# Mutating a minibinder against hypoxanthine phosphoribosyltransferase

The target is hypoxanthine phosphoribosyltransferase from a Bacillota bacterium.

Target sequence: MKEMVMSQDEIQSVCQKLGSQLTQALIHEEKIPLFVGVMKGALNFFYSLIPNVKMEIFTDFVETSSYEGTQSTGTVTLTKDLSFNPDGRTVVIVEDVVDTGLSMKYLIAYLKSHYKPKRILICALFDKQAMRKEEVQVDFSGMVLKENKFLVGFGLDYRELERQLPYVYVPEEKDIQEMDALLDQDKAI

Starting binder sequence: SEAEERERRERYNRNLDRQFVQYFRRQGSRPDAFVQRFLQQMLQRAQREYAGDSARELEREIERV

Predicted starting complex, target first:
């Protein structure tokens, strides 16, 4: 039986709670805050979270990549930059998961070196502390994970499969084998 | 009031929907199956929840992606 990490209802409850926390933290800001989703993985979380932030905000998106071909290189590159100027604003980076912290450390350094944000906050659906290698603090999290679990669903994928699920689970070995077989069949056609 | 809050939420959601649609349109390529499903779910929510012509306007914007 698949391990359910966060059901559809739990995700909605977490987004409501996080939205309230973010509102309380930001309601007295002089400049409208900028929320930045890290695409493509954060799409579902961003879309569910933002309506629960009960104040005026600006939104934007960035894209990062940590691989050449199919292998991670340990190098993070920004493949799409901000369109909205973050200067003088509190920036909230919205991410689906922070694991090693490598991509987040790069993104924070990039924003600080190319722009003049007032401050940068991190909101992540999952804070995978067991995987942390970089000194990166997640300011708002939906769930802290102290064990290494591979998460699928709600924007999180296995080889691009199952991002569309309305929940997050840990696949069993048979689930991985079924997805691999489906992808092998797809390539053969 | 409740009516004022409902209108604020709808306006906020419409602006967010538009920003997502514009983001995907700027990619310059046909959206993959995941993005297509996401946009259809967005439209379905708009059809259930938005007043007036707002869902039809969103549908036209999505068609341009």
């Amino acid at each position: 039986m698949k391990e359910m990490v966060m059901s559809q209802d739990e995700i909605q409850s977490v987004c409501q709670k996080l939205g309230s926390q973010l509102t309380q933290a930001l309601i007295h800001e002089e400049k409208i805050p900028l929320f930045v989703g890290v695409m493509k993985g954060a799409l579902n979380f961003f879309y569910s979270l933002i309506p629960n932030v009960k104040m005026e905000i600006f939104t934007d998106f960035v894209e990062t990549s940590s691989y050449e071909g199919t292998q991670s290189t340990g190098t993070v590159t920004l493949t799409k930059d901000l369109s909205f100027n973050p200067d003088g604003r509190t920036v909230v980076i919205v991410e689906d998961v922070v694991d090693t912290g490598l991509s987040m450390k790069y993104l924070i350094a990039y924003l600080k070196s190319h722009y003049k944000p007032k401050r940068i906050l991190i909101c992540a659906l999952f804070d995978k502390q067991a995987m942390r290698k970089e000194e990166v603090q997640v300011d708002f999290s939906g769930m802290v994970l102290k064990e290494n679990k591979f998460l699928v669903g709600f924007g999180l994928d296995y080889r691009e499969l199952e991002r569309q699920l309305p929940y997050v689970y840990v696949p069993e070995e048979k689930d991985i084998q079924e997805m691999d077989a489906l992808l092998d069949q797809d390539k053969a056609i | 009031s409740e009516a004022e809050e409902r209108e604020r939420r709808e306006r906020y959601n419409r602006n967010l929907d538009r920003q997502f649609v514009q983001y995907f349109r700027r990619q310059g390529s046909r959206p993959d199956a995941f993005v297509q499903r996401f946009l259809q779910q967005m439209l379905q929510r708009a059809q259930r929840e938005y007043a007036g012509d707002s869902a039809r306007e969103l549908e036209r914007e999505i068609e341009r992606v």

Every structure and effect reported here was computed by prediction rather than measured.

## Step 1: Y23F

Modelled with the target, the Y23F variant was seemingly a weaker binder than the starting design, which remained the current lead. In the binder's first helix, Y23 had rested against target M39, F61 and K80 and hydrogen-bonded to E63. Phenylalanine lacks the hydroxyl for that bond, a possible explanation, although the variant could not be placed reliably.

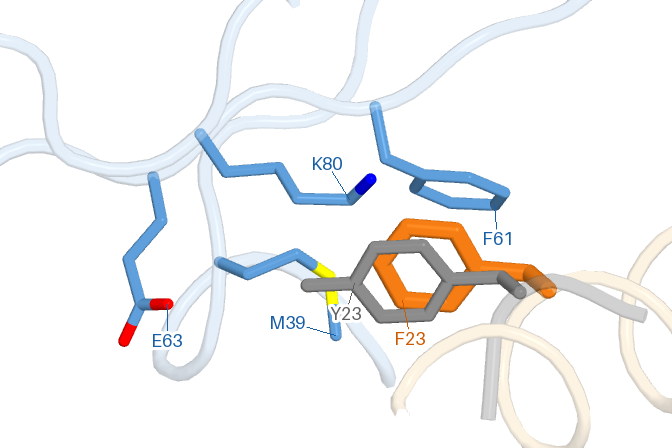
Y23F near target M39, F61, E63 and K80, with the old side chain gray, the new one orange and target residues blue. Throughout, dashed lines are the polar contacts of just the one model drawn; the description keeps to bonds found in a majority of the models.

## Step 2: N13T and M42W

Under N13T and M42W, predicted affinity moved downward. Binder N13 had only grazed target P51, while M42, in the second helix, had leaned on target Y47. Tryptophan may have been too bulky there, but the binding mode was uncertain and neither mutation was tested alone.

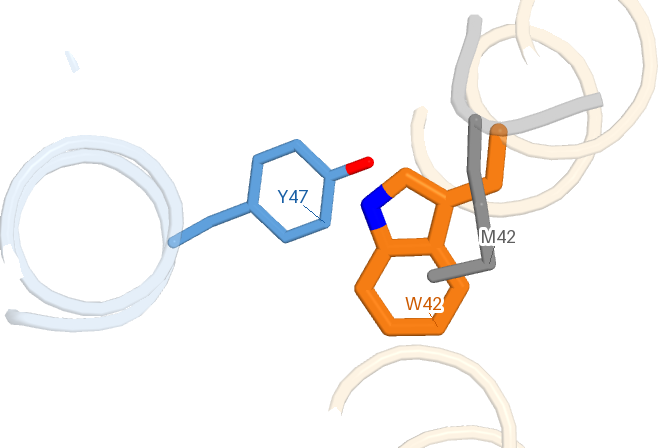
M42W beside target Y47.

## Step 3: F34A

F34A made no real difference to predicted complex formation and was not kept. Binder F34 had touched target K40, L43, N44, R163 and Q164, whereas alanine reached only R163. Despite its reach, the ring apparently contributed little.

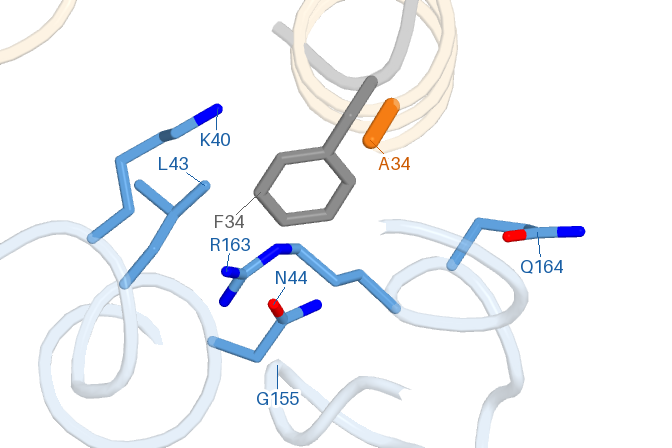
F34A with target K40, L43, N44, G155, R163 and Q164.

## Step 4: E5Y

The modelled E5Y variant seemed no different as a binder, and the current lead stood. Neither side chain, near the start of the first helix, made lasting contact with the target. A salt bridge appeared between binder R11 and target E56, without evident benefit.

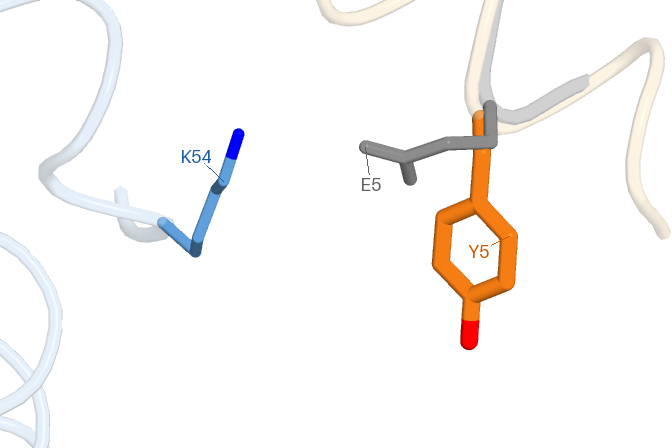
E5Y near target K54.

## Step 5: F24H

With F24H, predicted affinity fell sharply. Binder F24 had lain against target M39 and L43, both hydrophobic. The more polar histidine probably suited that patch poorly, though no dependable arrangement of the complex emerged to confirm this.

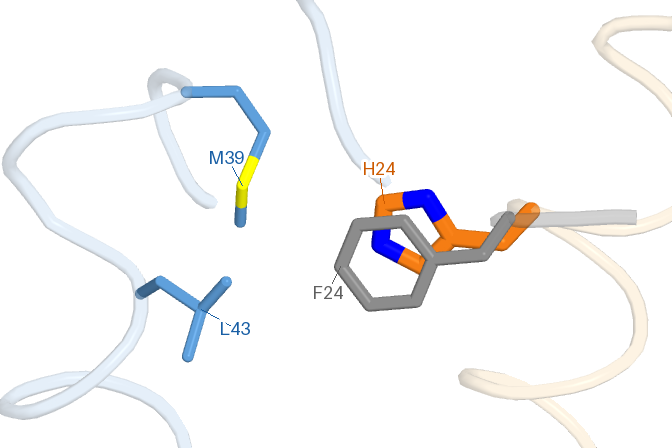
F24H beside target M39 and L43.

## Step 6: E5R and F38I

The computed consequence of E5R and F38I was a loss in binding. Binder E5 had made no regular contact, but F38, in the second helix, had covered target L43 and Y47. Branched isoleucine may have replaced the flat ring poorly, but the variant's placement was doubtful and the charge reversal could also have mattered.

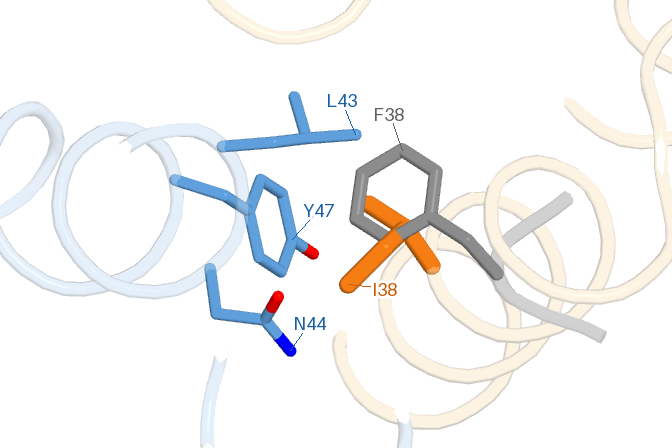
F38I with target L43, N44 and Y47.

## Step 7: Y12Q

The Y12Q variant was predicted to be a much stronger binder and became the current lead. In the first helix, Y12 had rested on target I50, P51 and I57. Glutamine still touched I50 and I57, and it hydrogen-bonded to the backbone of I50 and V53, where a target helix gives way to a loop. Such places often expose backbone groups that an amide can satisfy.

Neighbors shifted too: binder R8 met target K54, R11 paired with E56, and N13 settled on P51 as L16 left it. The gain may have reflected this whole rearrangement.

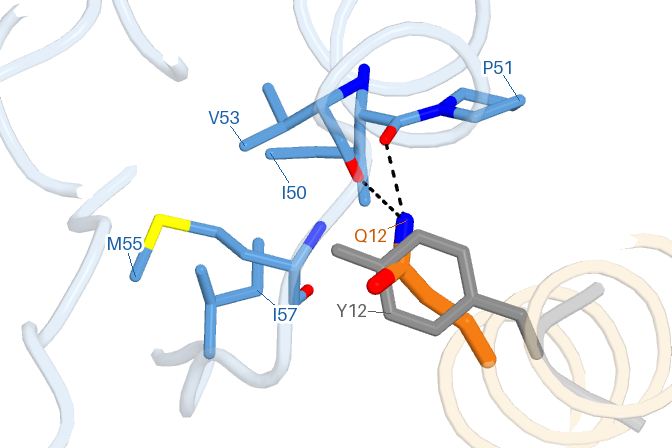
Y12Q with target I50, P51, V53, M55 and I57.

## Step 8: E5W and N13H

Under E5W and N13H, expected affinity declined. Binder W5 lay against target K54 and M55, where glutamate had merely brushed K54, and H13 kept asparagine's contact with target P51. However, binder R8 lost target K54 and R45 stopped packing against target Y47, which may have outweighed the added surface.

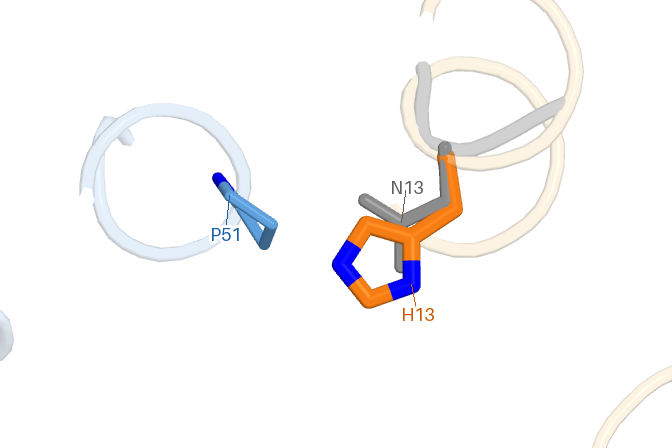
N13H beside target P51.

## Step 9: F38L

F38L brought a large loss in predicted binding. Leucine touched target L43 and Y47 just as phenylalanine had, but binder F20 lost target M39 and Y23 lost target F61, while F34 gained target G155. The larger ring may have helped seat both binder helices.

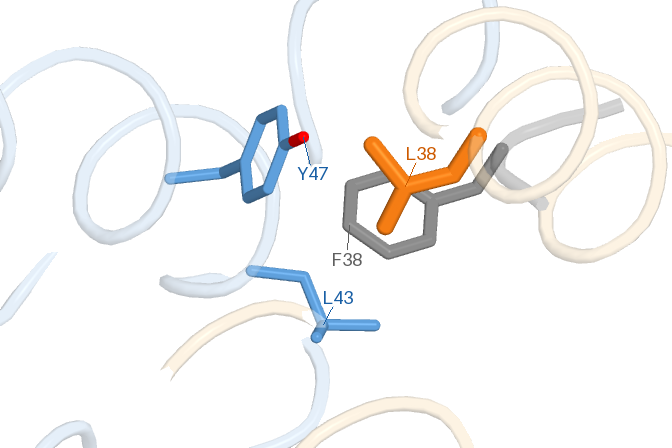
F38L with target L43 and Y47.

## Step 10: R11Q and Q12N

In the model, the variant carrying R11Q and Q12N seemed a far weaker binder. Neutral Q11 could not keep arginine's salt bridge to target E56. N12, one carbon shorter than glutamine, lost the backbone bonds to target I50 and V53 and made no persistent contact. Either loss could have been responsible.

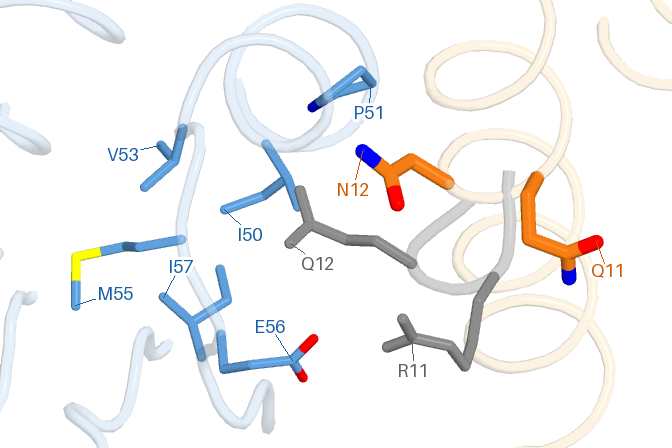
R11Q and Q12N with target I50, P51, V53, M55, E56 and I57.

## Step 11: N13L

With N13L, predicted affinity rose, and this variant became the current lead. Both residues touched target P51, but hydrophobic leucine was plausibly the better partner for the proline ring, and it also favors helices. The gain came despite the loss of a salt bridge between binder D32 and target K40.

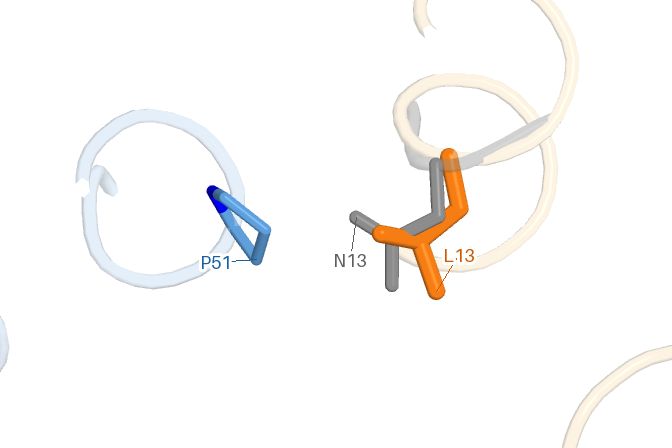
N13L beside target P51.

## Step 12: R8I and R45Y

For R8I and R45Y, the computed result was a large loss in binding. Binder R8 had stretched along target K54, M55 and E56, hydrogen-bonding to the M55 backbone; isoleucine scarcely reached E56. Binder R45 had bonded to and lain against target Y47, which tyrosine did not engage. Binder Q12 also traded its bonds to target I50 and V53 for one to M55. The arginines' reach probably mattered, though their shares could not be separated.

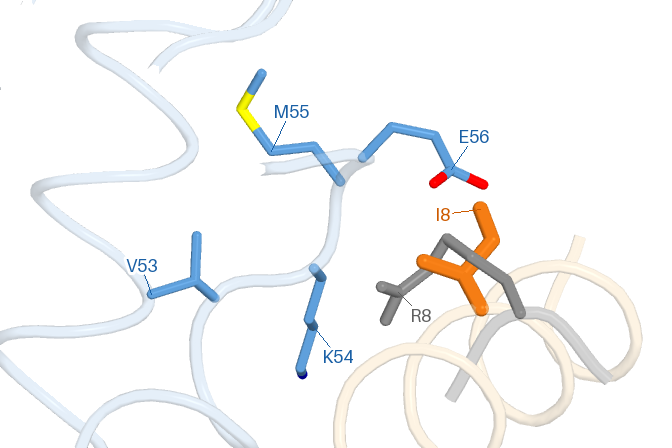
R8I with target V53, K54, M55 and E56.

## Step 13: F38L

Modelled on the current lead, now carrying L13, the F38L variant was seemingly a weaker binder. Leucine again preserved the contacts with target L43 and Y47, and binder F34 gained target N44 and G155. These contacts did not explain the decline, but the repeated result suggested a preference for phenylalanine.

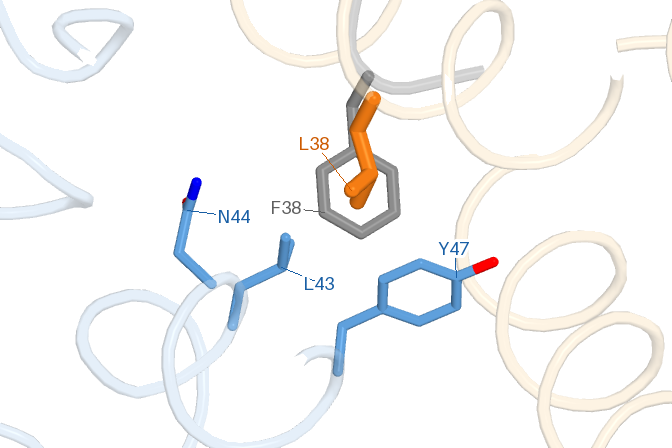
F38L with target L43, N44 and Y47.

## Step 14: F20M

Under F20M, predicted affinity dropped. Binder F20 had nestled among target M39, L43, F46, Y47 and F61. Methionine no longer reached F46, and binder Q12 lost its backbone bonds to target I50 and V53, although other contacts formed. A flexible chain probably filled this aromatic-rich site less well than a ring.

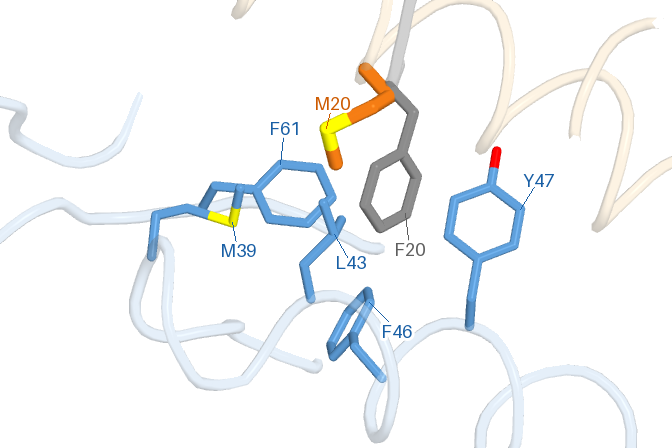
F20M among target M39, L43, F46, Y47 and F61.

## Step 15: R11K

R11K caused a large loss in predicted complex formation. Lysine kept the positive charge but not the salt bridge to target E56, and binder R8 lost its hold on target M55. Arginine's longer reach and broad guanidinium group seemed to matter beyond charge alone.

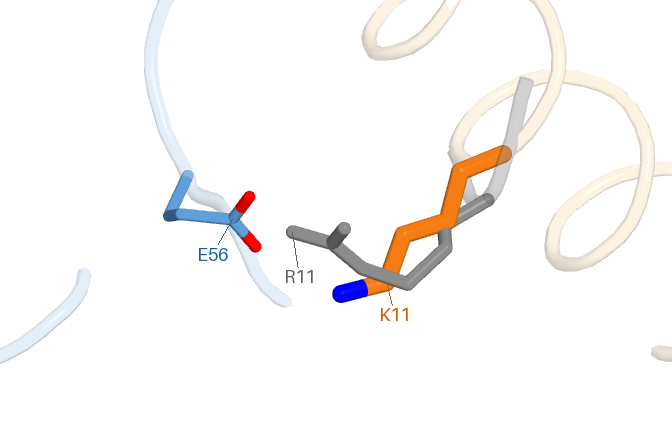
R11K near target E56.

## Step 16: Q12F and L16F

The variant with Q12F and L16F was predicted to bind about as well as the current lead and was not kept. Binder F12 gave up glutamine's backbone bonds but touched target I50 and I57. F16 retained leucine's contacts with target F46, Y47 and I50 and added T59. Extra packing, or a new bond from binder R9 to the target V53 backbone, may have compensated.

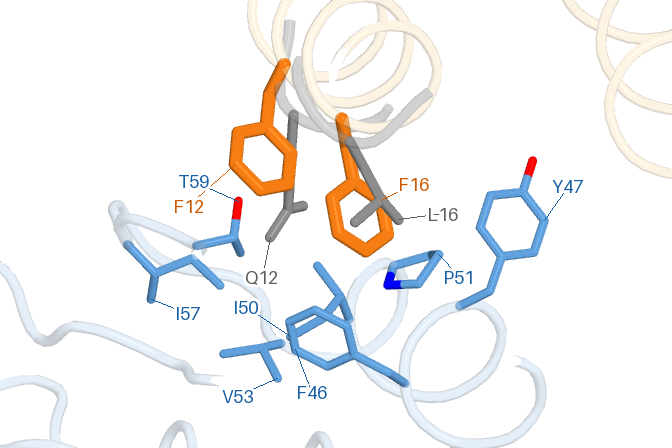
Q12F and L16F with target F46, Y47, I50, P51, V53, I57 and T59.

## Step 17: E4A and F20Y

With E4A and F20Y, predicted affinity moved upward, and both were carried into the current lead. Binder position 4 had no stable target contact before or after. Y20 preserved phenylalanine's packing and added hydrogen bonds to the backbone of target L43 and Y47. Its hydroxyl was the likelier source of the gain, though neither mutation was isolated.

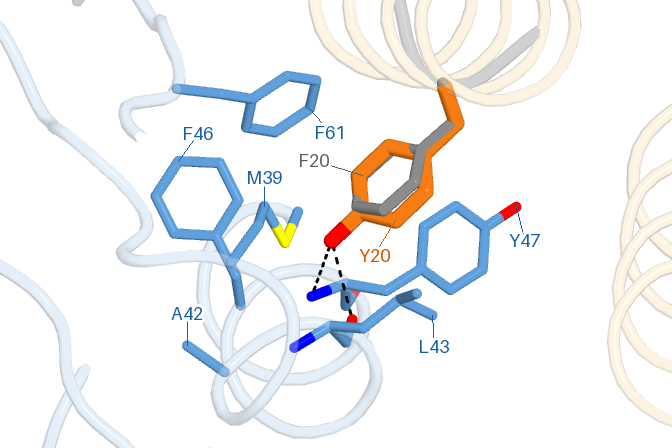
F20Y among target M39, A42, L43, F46, Y47 and F61.

## Step 18: E5A and R8Y

E5A and R8Y together meant a loss in predicted binding. Alanine gave up a marginal contact with target K54. Binder Y8 bonded to the backbone of target M55 and E56 but lost arginine's packing against K54, and binder Q12 stopped packing against target I50. The extra bond apparently did not offset these changes.

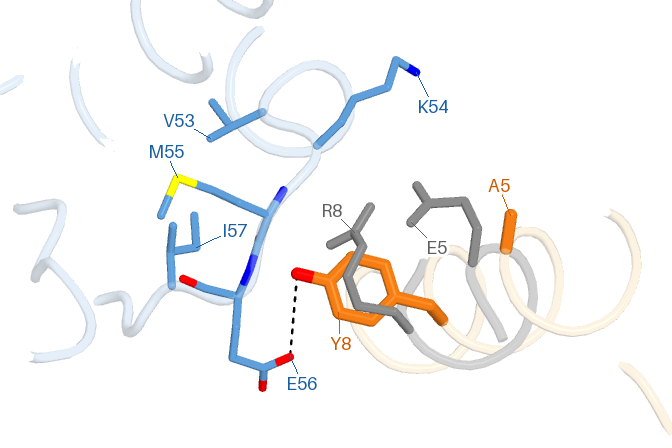
E5A and R8Y with target V53, K54, M55, E56 and I57.

## What this target wants from a binder

The best design came from step 17 and carried E4A, Y12Q, N13L and F20Y. Its interface was modelled with confidence, and it was predicted to bind far better than the starting design.

Final binder sequence: SEAAERERRERQLRNLDRQYVQYFRRQGSRPDAFVQRFLQQMLQRAQREYAGDSARELEREIERV

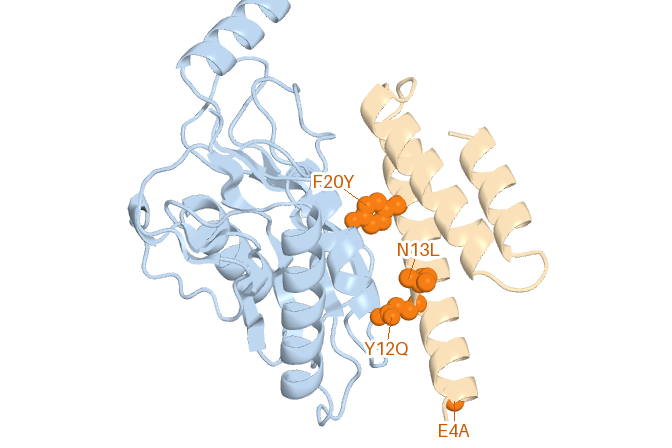
The final complex, with the target pale blue, the binder pale orange and the mutated side chains as orange spheres.

The predictions favored aromatic side chains over the target's hydrophobic face around M39, L43, F46, Y47 and F61: tyrosine at binder position 20, phenylalanine at 24 and 38, and tyrosine at 23, whose hydroxyl reached target E63. Leucine at binder position 13 suited target P51.

Along the adjoining target loop, they favored long polar side chains: binder Q12 bonding to backbone, R11 pairing with target E56 and, less certainly, R8 lying along target K54 to E56. Phenylalanine at 12 was tolerated alongside L16F, and binder positions 5 and 34 each accepted a substitution with little predicted effect.

The models argued against replacing the rings at binder positions 20 and 38 with aliphatic chains, making 24 polar, removing the hydroxyl at 23, or treating lysine as equivalent to arginine at 11.